Antibody substitutions against arsenate reductase

The target is arsenate reductase from Pseudomonadota, or possibly one domain of it. Its site is a patch of helices and loops that mixes hydrophobic, polar and charged side chains.

Target sequence: MTTLYGISNCDTIKKAKKWLESNQIDYQFHDYRKDGLDQQWLINIEAKVGWESMLNKRGTTFRKLSEEQKDNIDREAALALMLELPAMIKRPILHTQNSYFVGFSADNYSKVFA

Starting antibody Fv: VH: QVQLQESGPGLVKPSETLSLTCTVSGFKVSDYNLHWVRQAPGKGLEWLGVIDVDGDTYYNTPFTSRLTISVDTSKNQFSLKLSSVTAADTAVYYCARLSSFGSQHWGQGTLVTVSS VL: EIVLTQSPDFQSVTPKEKVTITCRASQSVYFLFHWYQQKPDQSPKLLIKHAKKLESGIPSRFSGSGSGTDFTLTINSLEAEDAATYYCQQTNFNSTTFGQGTKLEIK

Predicted structure:
């Protein structure tokens, strides 16, 4: 089972969906704002890929943090931030073959499904 | 210095719409999730809803049909409208910035009485 | 969705006593759990964030503990100024829940 996680109407999500469909990969899409953001789900992904790789440092929300706040972000603070502000989760997240992959590029997806 | 201040009528007639504005300083309304919370006399805190940094709103279930929260970025304000009020809506209303990043900030609160 | 139930609802306490207030969540809460103090005619004041992190400016006699569904606020040596109502809170991007409150009065 392949599941793609993200937020609808995001350009990166549209690109990932187009790539999967063009390569005839069956998948389900889960919009974690609309379909639910489960705290245990987030913890399980973090355990496999690490909070640092999941934290979206692009965008205005991260840029608004003070330098002290940015320097003091640890695992707990990052997970709390992602639960409070889901846009702070890098997207998409691909779950396939019992593994999680963060972000989209055509090259990376080609390797995953090779 | 972060400040939030509620304003609006202190008396609203039953069946009408309660309308409040929160004026903020020390931050931009577009930068934080912004909340409305109320407290009926002698009662506990009741969360009403939130407007997030993307402009999406989420309301406490009992209020989903009556509550509207909106922002006005040009005035650095956000607002509350609660339609079809009854005496049960008499409360002190707070606007608040409840982010876990940085200090949390509450307005002073404003009493709104629903009475004929 | 998540219901927070505090205990006790009310407690009459003597200065210097150790006071314990509990909060039980109807579902597990991992990170966004907080404690607030509210004195009469004042806005709520954050005491403890993320279950156990003391907020800046809050006296060290306050502490928080617990995880999952069971959380505790402790005041190790009550001062007269601690007479107030205390609320637990959990939050998420789309919801916030407060406990019903625990009122502490000085005997």
């Amino acid at each position: 089972m392949t599941t793609l996680y993200g937020i609808s109407n995001c350009d990166t999500i549209k690109k990932a969906k187009k790539w999967l469909e063009s390569n005839q990969i069956d998948y389900q899409f889960h919009d974690y704002r609309k379909d639910g953001l489960d705290q245990q789900w987030l913890i399980n992904i973090e355990a496999k890929v690490g909070w640092e790789s999941m934290l979206n440092k692009r965008g205005t929300t991260f840029r608004k943090l003070s330098e002290e706040q940015k320097d003091n972000i640890d695992r707990e603070a990052a997970l709390a931030l992602m639960l409070e502000l889901p846009a702070m989760i890098k997207r998409p997240i691909l779950h396939t073959q019992n593994s999680y992959f963060v972000g989209f590029s055509a090259d990376n997806y080609s390797k995953v499904f090779a | 210095q972060v400040q939030l201040q509620e304003s609006g009528p202190g008396l609203v007639k039953p069946s009408e719409t309660l309308s409040l504005t929160c004026t903020v300083s020390g931050f931009k309304v577009s930068d934080y999730n912004l909340h409305w919370v109320r407290q009926a006399p002698g009662k506990g805190l009741e969360w009403l809803g939130v407007i997030d940094v993307d402009g999406d709103t989420y309301y406490n279930t009992p209020f989903t049909s009556r509550l509207t929260i909106s922002v006005d970025t040009s005035k650095n304000q956000f607002s509350l409208k609660l339609s079809s009020v009854t005496a049960a809506d008499t409360a002190v209303y707070y606007c608040a910035r409840l982010s876990s990043f940085g200090s949390q900030h509450w307005g002073q609160g404003t009493l709104v009485t629903v009475s004929s | 969705e998540i219901v927070l139930t505090q205990s006790p609802d009310f407690q009459s306490v003597t200065p210097k006593e150790k006071v314990t207030i509990t909060c039980r969540a109807s579902q597990s809460v991992y990170f966004l759990f907080h404690w607030y103090q509210q004195k009469p005619d004042q806005s709520p004041k954050l005491l403890i964030k993320h279950a156990k992190k003391l907020e800046s400016g809050i006296p060290s006699r306050f502490s928080g503990s617990g995880s999952g569904t069971d959380f505790t606020l402790t005041i190790n040596s009550l001062e007269a100024e601690d007479a107030a109502t205390y609320y637990c809170q959990q939050t998420n991007f789309n919801s916030t829940t407060f406990g019903q409150g625990t009122k502490l009065e000085i005997k």

Every structure and binding outcome here comes from computation, and none from measurement. Residues are numbered sequentially along each chain, without an antibody numbering scheme. Each mutant is compared with the parent sequence, meaning the best design up to that point.

1. Is heavy-chain S30->Y + light-chain L32->I predicted to strengthen or weaken binding? It is predicted to weaken it. In the parent sequence, the backbone of heavy-chain S30 hydrogen-bonds to target K64, and light-chain L32 rests against target A80, L83 and E84. The mutant cannot be placed reliably, so its contacts offer no explanation, and neither substitution is kept.

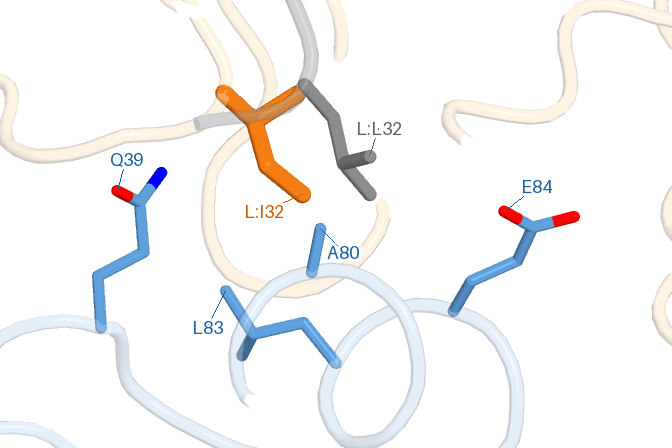
Light-chain L32->I, with the old side chain gray, the new one orange, and target Q39, A80, L83 and E84 blue. The close-ups each come from a single predicted structure, whose polar contacts are dashed; only those that persist from model to model count as bonds in the text.

2. Does light-chain F93->K make the antibody less effective at binding? Yes, less effective, by prediction. The phenylalanine lies against target R33, L37, E84 and P86 and shares a backbone hydrogen bond with L83. Lysine only grazes target Y32 and L83, and some heavy-chain bonds to target R33 and E84 vanish too. A flexible, charged side chain seems a poor replacement for this ring.

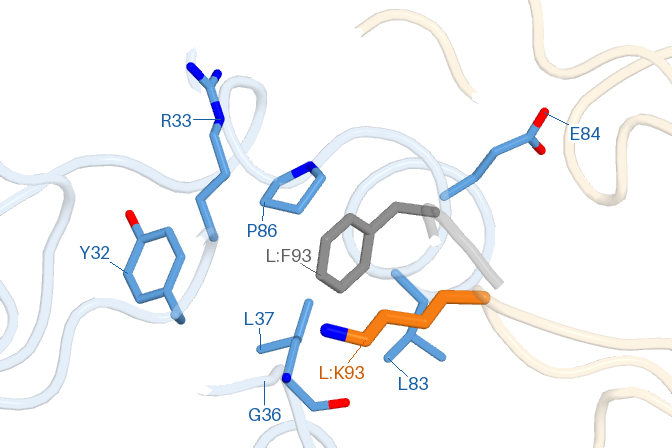
Light-chain F93->K with target Y32, R33, L37, L83, E84 and P86.

3. How does heavy-chain D52->Y + light-chain F31->Y look for binding? Very poor: predicted binding deteriorates sharply. Heavy-chain D52 has no consistent partner, while light-chain F31 sits against target I43, E76 and L79. Added bulk at the first position or a hydroxyl at the second might interfere, but without a trustworthy model of the mutant the cause stays open.

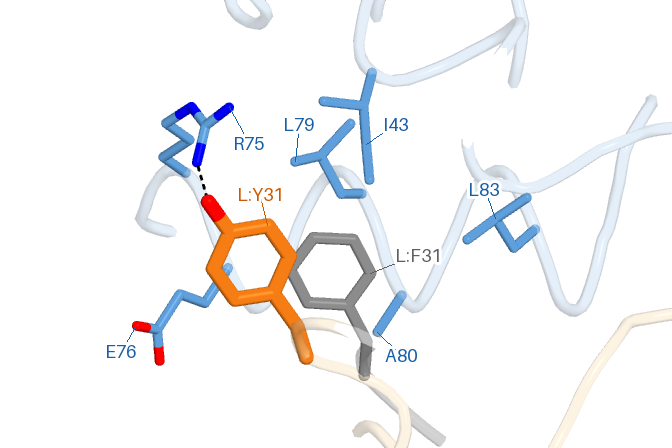
Light-chain F31->Y with target I43, E76 and L79.

4. Should we expect heavy-chain D54->E + F101->Y to strengthen or weaken binding? The prediction is stronger binding. Heavy-chain position 54 trades its salt bridge with target R33 for packing, and heavy-chain D52 takes up a bridge to that arginine. The ring at 101 keeps target L81 but exchanges L65 and A77 for L85. Either rearrangement could be responsible, and both substitutions enter the parent sequence.

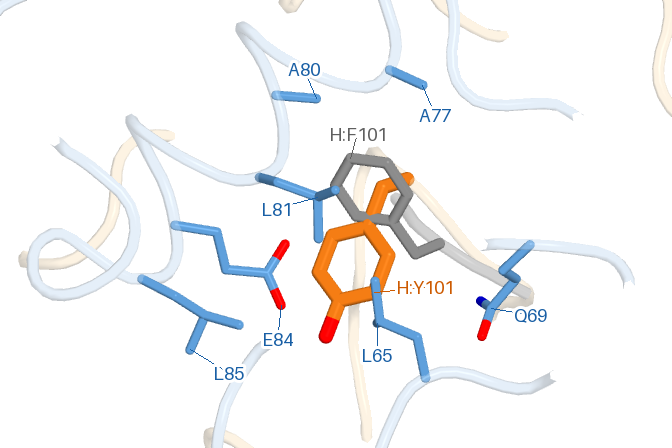
Heavy-chain F101->Y with target L65, A77, L81 and L85, the old binder overlaid on the new pose.

5. Does heavy-chain D56->S + light-chain Y30->R render the binder less effective? Yes, modelled binding falls. Serine reduces a salt bridge with target R33 to a hydrogen bond. The new arginine still reaches target Q39, Q40 and I43, but lacks the tyrosine's packing against the glutamines. Light-chain K53 also loses its salt bridge to target E76. Any of these losses could contribute.

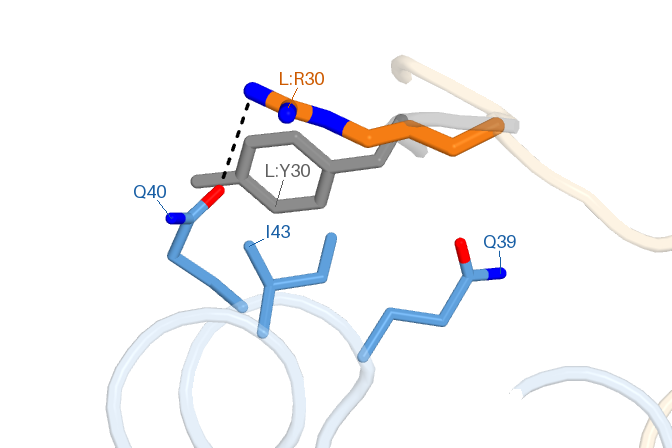
Light-chain Y30->R with target Q39, Q40 and I43.

6. How does light-chain V29->Y + L32->R look? Very poor, with a large drop in predicted binding. The valine only brushes target Q39, whereas the leucine covers target A80 and L83. Putting a charge against those hydrophobic residues is plausibly costly, though the tyrosine might also crowd the loop. The mutant's placement is too uncertain to tell.

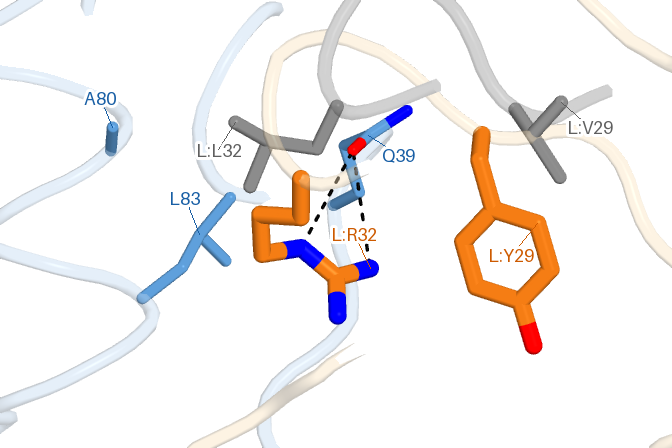
Light-chain V29->Y + L32->R with target Q39, A80 and L83.

7. Is light-chain Y30->R + F93->T predicted to strengthen or weaken binding? To weaken it. Arginine keeps contact with target Q39, Q40 and I43, but threonine gives up the ring's broad packing and merely skims target L83. The salt bridges from heavy-chain D52 and D56 to target R33 also go. The resemblance to the lysine mutant suggests that losing the ring matters, although this pair cannot establish it.

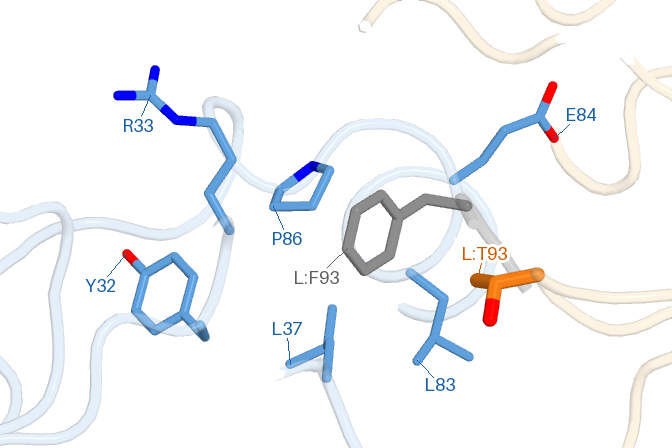
Light-chain F93->T with target R33, L37, L83, E84 and P86.

8. Does heavy-chain D31->E make the binder less effective? No, it is predicted to be about equally effective. Aspartate both packs against target K64 and forms a salt bridge with it, while glutamate keeps only the packing. That particular bridge therefore appears to contribute little. The parent sequence retains aspartate.

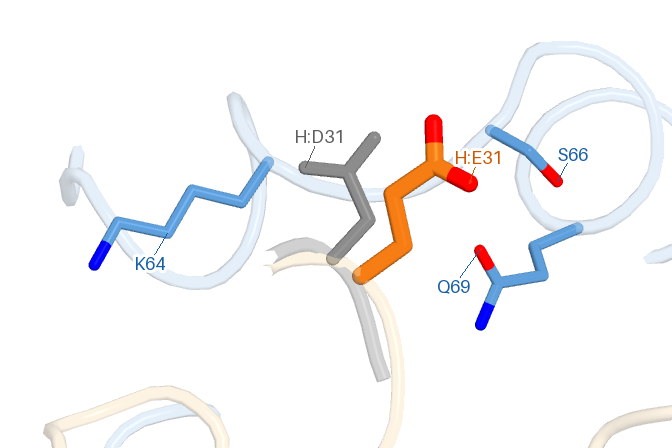
Heavy-chain D31->E with target K64, S66 and Q69, the old binder overlaid on the new pose.

9. What is the outlook for heavy-chain L98->G + light-chain N92->V? Very poor: computed binding is far weaker. The leucine hardly reaches target E84, and the asparagine hydrogen-bonds to the backbone of target L37. Valine's side chain cannot make that bond, and glycine may loosen CDR-H3, but with no dependable mutant structure both explanations remain conjecture.

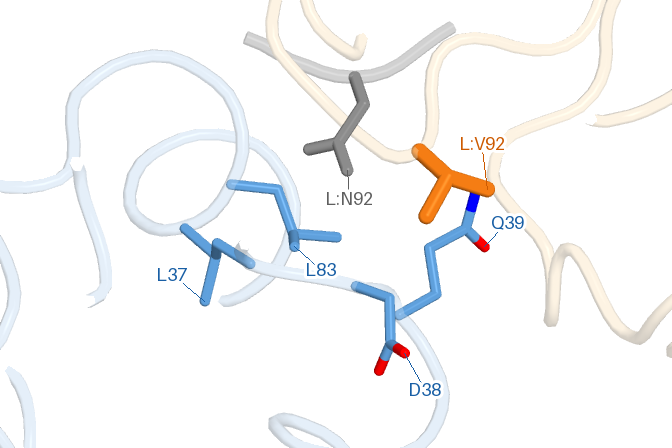
Light-chain N92->V with target L37, D38, Q39 and L83, the mutant overlaid on the earlier design's pose.

10. Does heavy-chain D56->N + S99->P strengthen or weaken binding? It is predicted to strengthen it. Locally we see only losses: the salt bridge from position 56 to target R33 and the hydrogen bond from 99 to target E84 fade to glancing contacts. Light-chain F93 also loses its backbone bond to target L83. However, heavy-chain E54 now bridges to target R33, and heavy-chain Y101 reaches target I73. Proline may hold CDR-H3 in a useful shape. Both substitutions are carried forward.

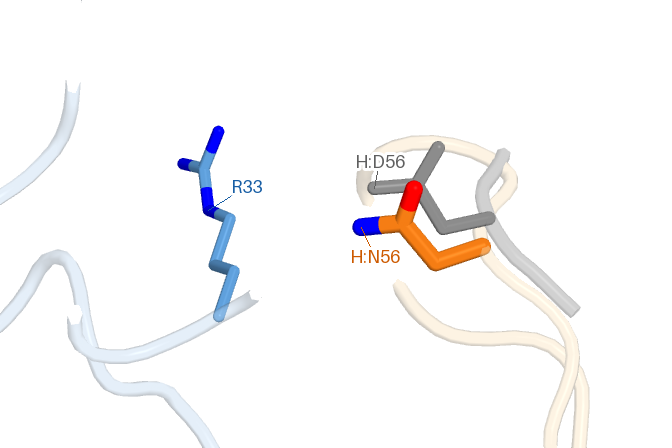
Heavy-chain D56->N with target R33.

11. Does light-chain L32->N + K53->H leave the binder less effective? Yes, according to the prediction. Asparagine keeps the leucine's contact with target A80 but not with L83, and histidine abandons the lysine's salt bridges to target D74 and E76. Heavy-chain packing against target I73 and L85 slips as well. Reduced hydrophobic cover and lost charge pairing are both plausible causes.

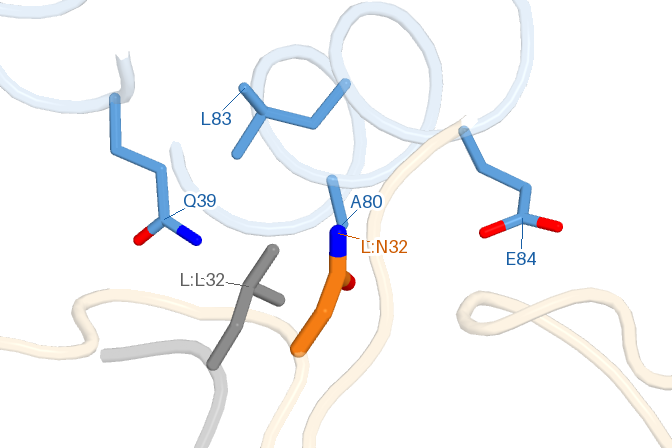
Light-chain L32->N with target Q39, A80, L83 and E84.

12. How does heavy-chain N33->L look for binding? Poor: predicted binding deteriorates. Asparagine hydrogen-bonds to the backbone of target E84. Leucine instead leans on target L85, while heavy-chain Y101 loses its packing with target I73. The new hydrophobic contact apparently does not repay the loss of a well-placed polar one.

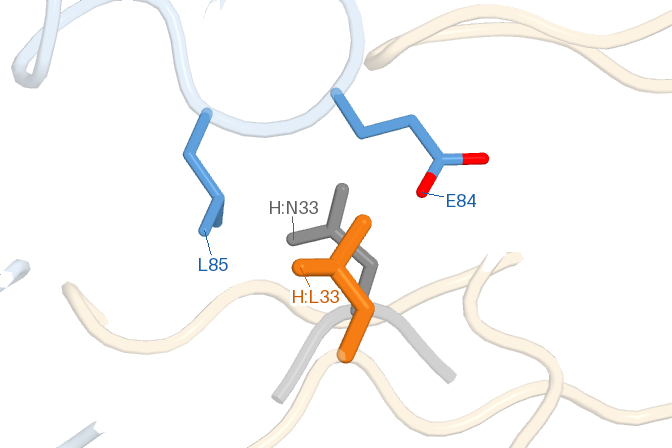
Heavy-chain N33->L with target E84 and L85.

13. Is heavy-chain E54->Y expected to strengthen or weaken binding? Neither; predicted binding stays about the same. Glutamate's packing and salt bridge with target R33 give way to a hydrogen bond with target T61 and packing against A87. Light-chain F31 and H50 also gain contacts with target L83 and E76, respectively. The exchange seems roughly even, and glutamate stays.

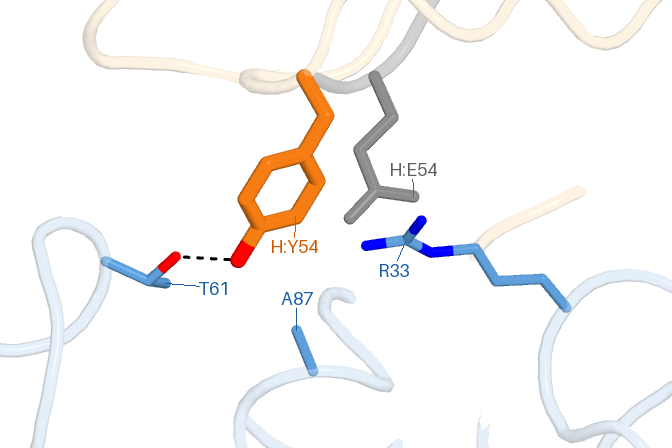
Heavy-chain E54->Y with target R33, T61 and A87.

14. Does heavy-chain P99->S render the binder less effective? Yes, it is predicted to bind less well. Both residues make only marginal contact with target E84, yet with serine, heavy-chain Y101 loses its bond to the target Q69 backbone and trades packing with target I73 and A77 for L85. This reversal isolates proline's contribution and suggests that it works indirectly, by positioning the nearby tyrosine.

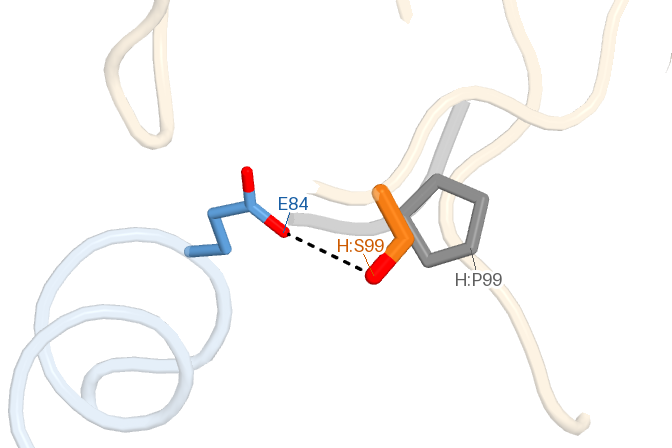
Heavy-chain P99->S with target E84.

15. How does light-chain L32->F look? Very promising: predicted binding improves greatly. Leucine covers target A80 and L83, and phenylalanine keeps both while extending to Q39, I43 and L79. The larger ring probably fills space left open between the target's helices. Heavy-chain S100 and Y101 gain hydrogen bonds to target E84 and the I73 backbone, respectively, although light-chain Y30 loses its bond to target Q40. The substitution joins the parent sequence.

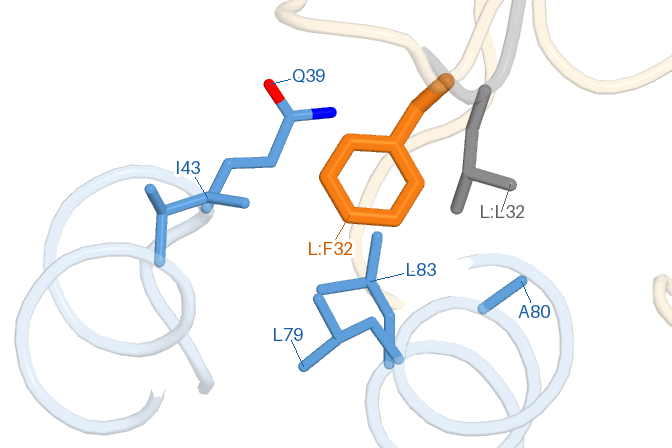
Light-chain L32->F with target Q39, I43, L79, A80 and L83.

16. Is heavy-chain S100->G predicted to strengthen or weaken binding? To weaken it. Serine nestles against target A80, hydrogen-bonds to its backbone, and holds target E84 through both side chain and backbone. Glycine scarcely contacts either, and heavy-chain Y101 shifts from target Q69 toward L65, E84 and L85. Removing the hydroxyl and adding flexibility probably unseats the loop, so serine stays.

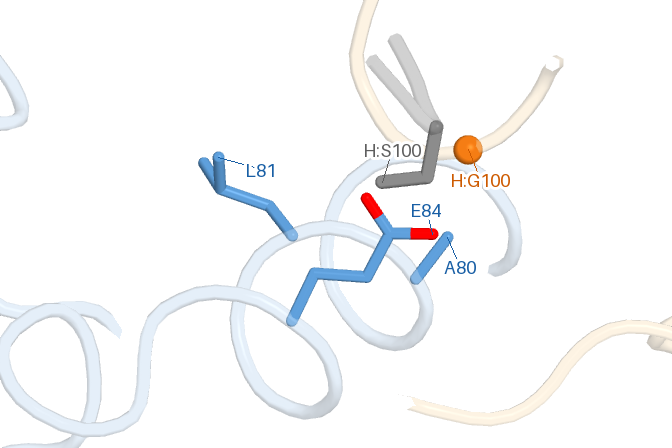
Heavy-chain S100->G with target A80, L81 and E84.

The best design overall is mutant 15, carrying heavy-chain D54->E + D56->N + S99->P + F101->Y and light-chain L32->F. Its interface is modelled with confidence, and its predicted binding is far better than that of the start.

Final sequence: VH: QVQLQESGPGLVKPSETLSLTCTVSGFKVSDYNLHWVRQAPGKGLEWLGVIDVEGNTYYNTPFTSRLTISVDTSKNQFSLKLSSVTAADTAVYYCARLPSYGSQHWGQGTLVTVSS VL: EIVLTQSPDFQSVTPKEKVTITCRASQSVYFFFHWYQQKPDQSPKLLIKHAKKLESGIPSRFSGSGSGTDFTLTINSLEAEDAATYYCQQTNFNSTTFGQGTKLEIK

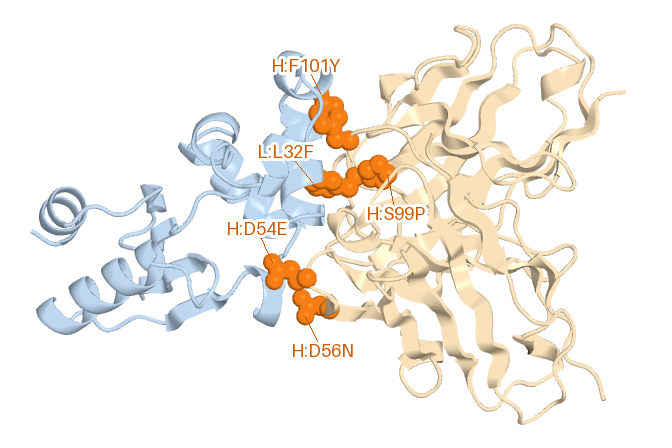
The whole final complex, with the target pale blue, the binder pale orange and the side chains that differ from the start as orange spheres.

So what does this target want from a binder? In the light chain, the predictions favor aromatic cover: F32 over target I43, L79, A80 and L83, and F93 against target L37 and P86. Light-chain Y30, F31, N92 and K53, the last facing target D74 and E76, also look worth keeping, though they change only in paired substitutions.

In the heavy chain, the predictions favor small hydrogen-bonding residues, N33 and S100, at target E84, with proline at 99 apparently positioning Y101 along target Q69, I73, A77 and L81. Individual salt bridges seem more negotiable, since heavy-chain position 31 accepts glutamate and 54 accepts tyrosine.

The predictions argue against lysine at light-chain 93 and, in the heavy chain, leucine at 33, serine at 99 and glycine at 100. On the less direct evidence of paired substitutions, they also discourage polar or charged residues at light-chain 32 and threonine at light-chain 93.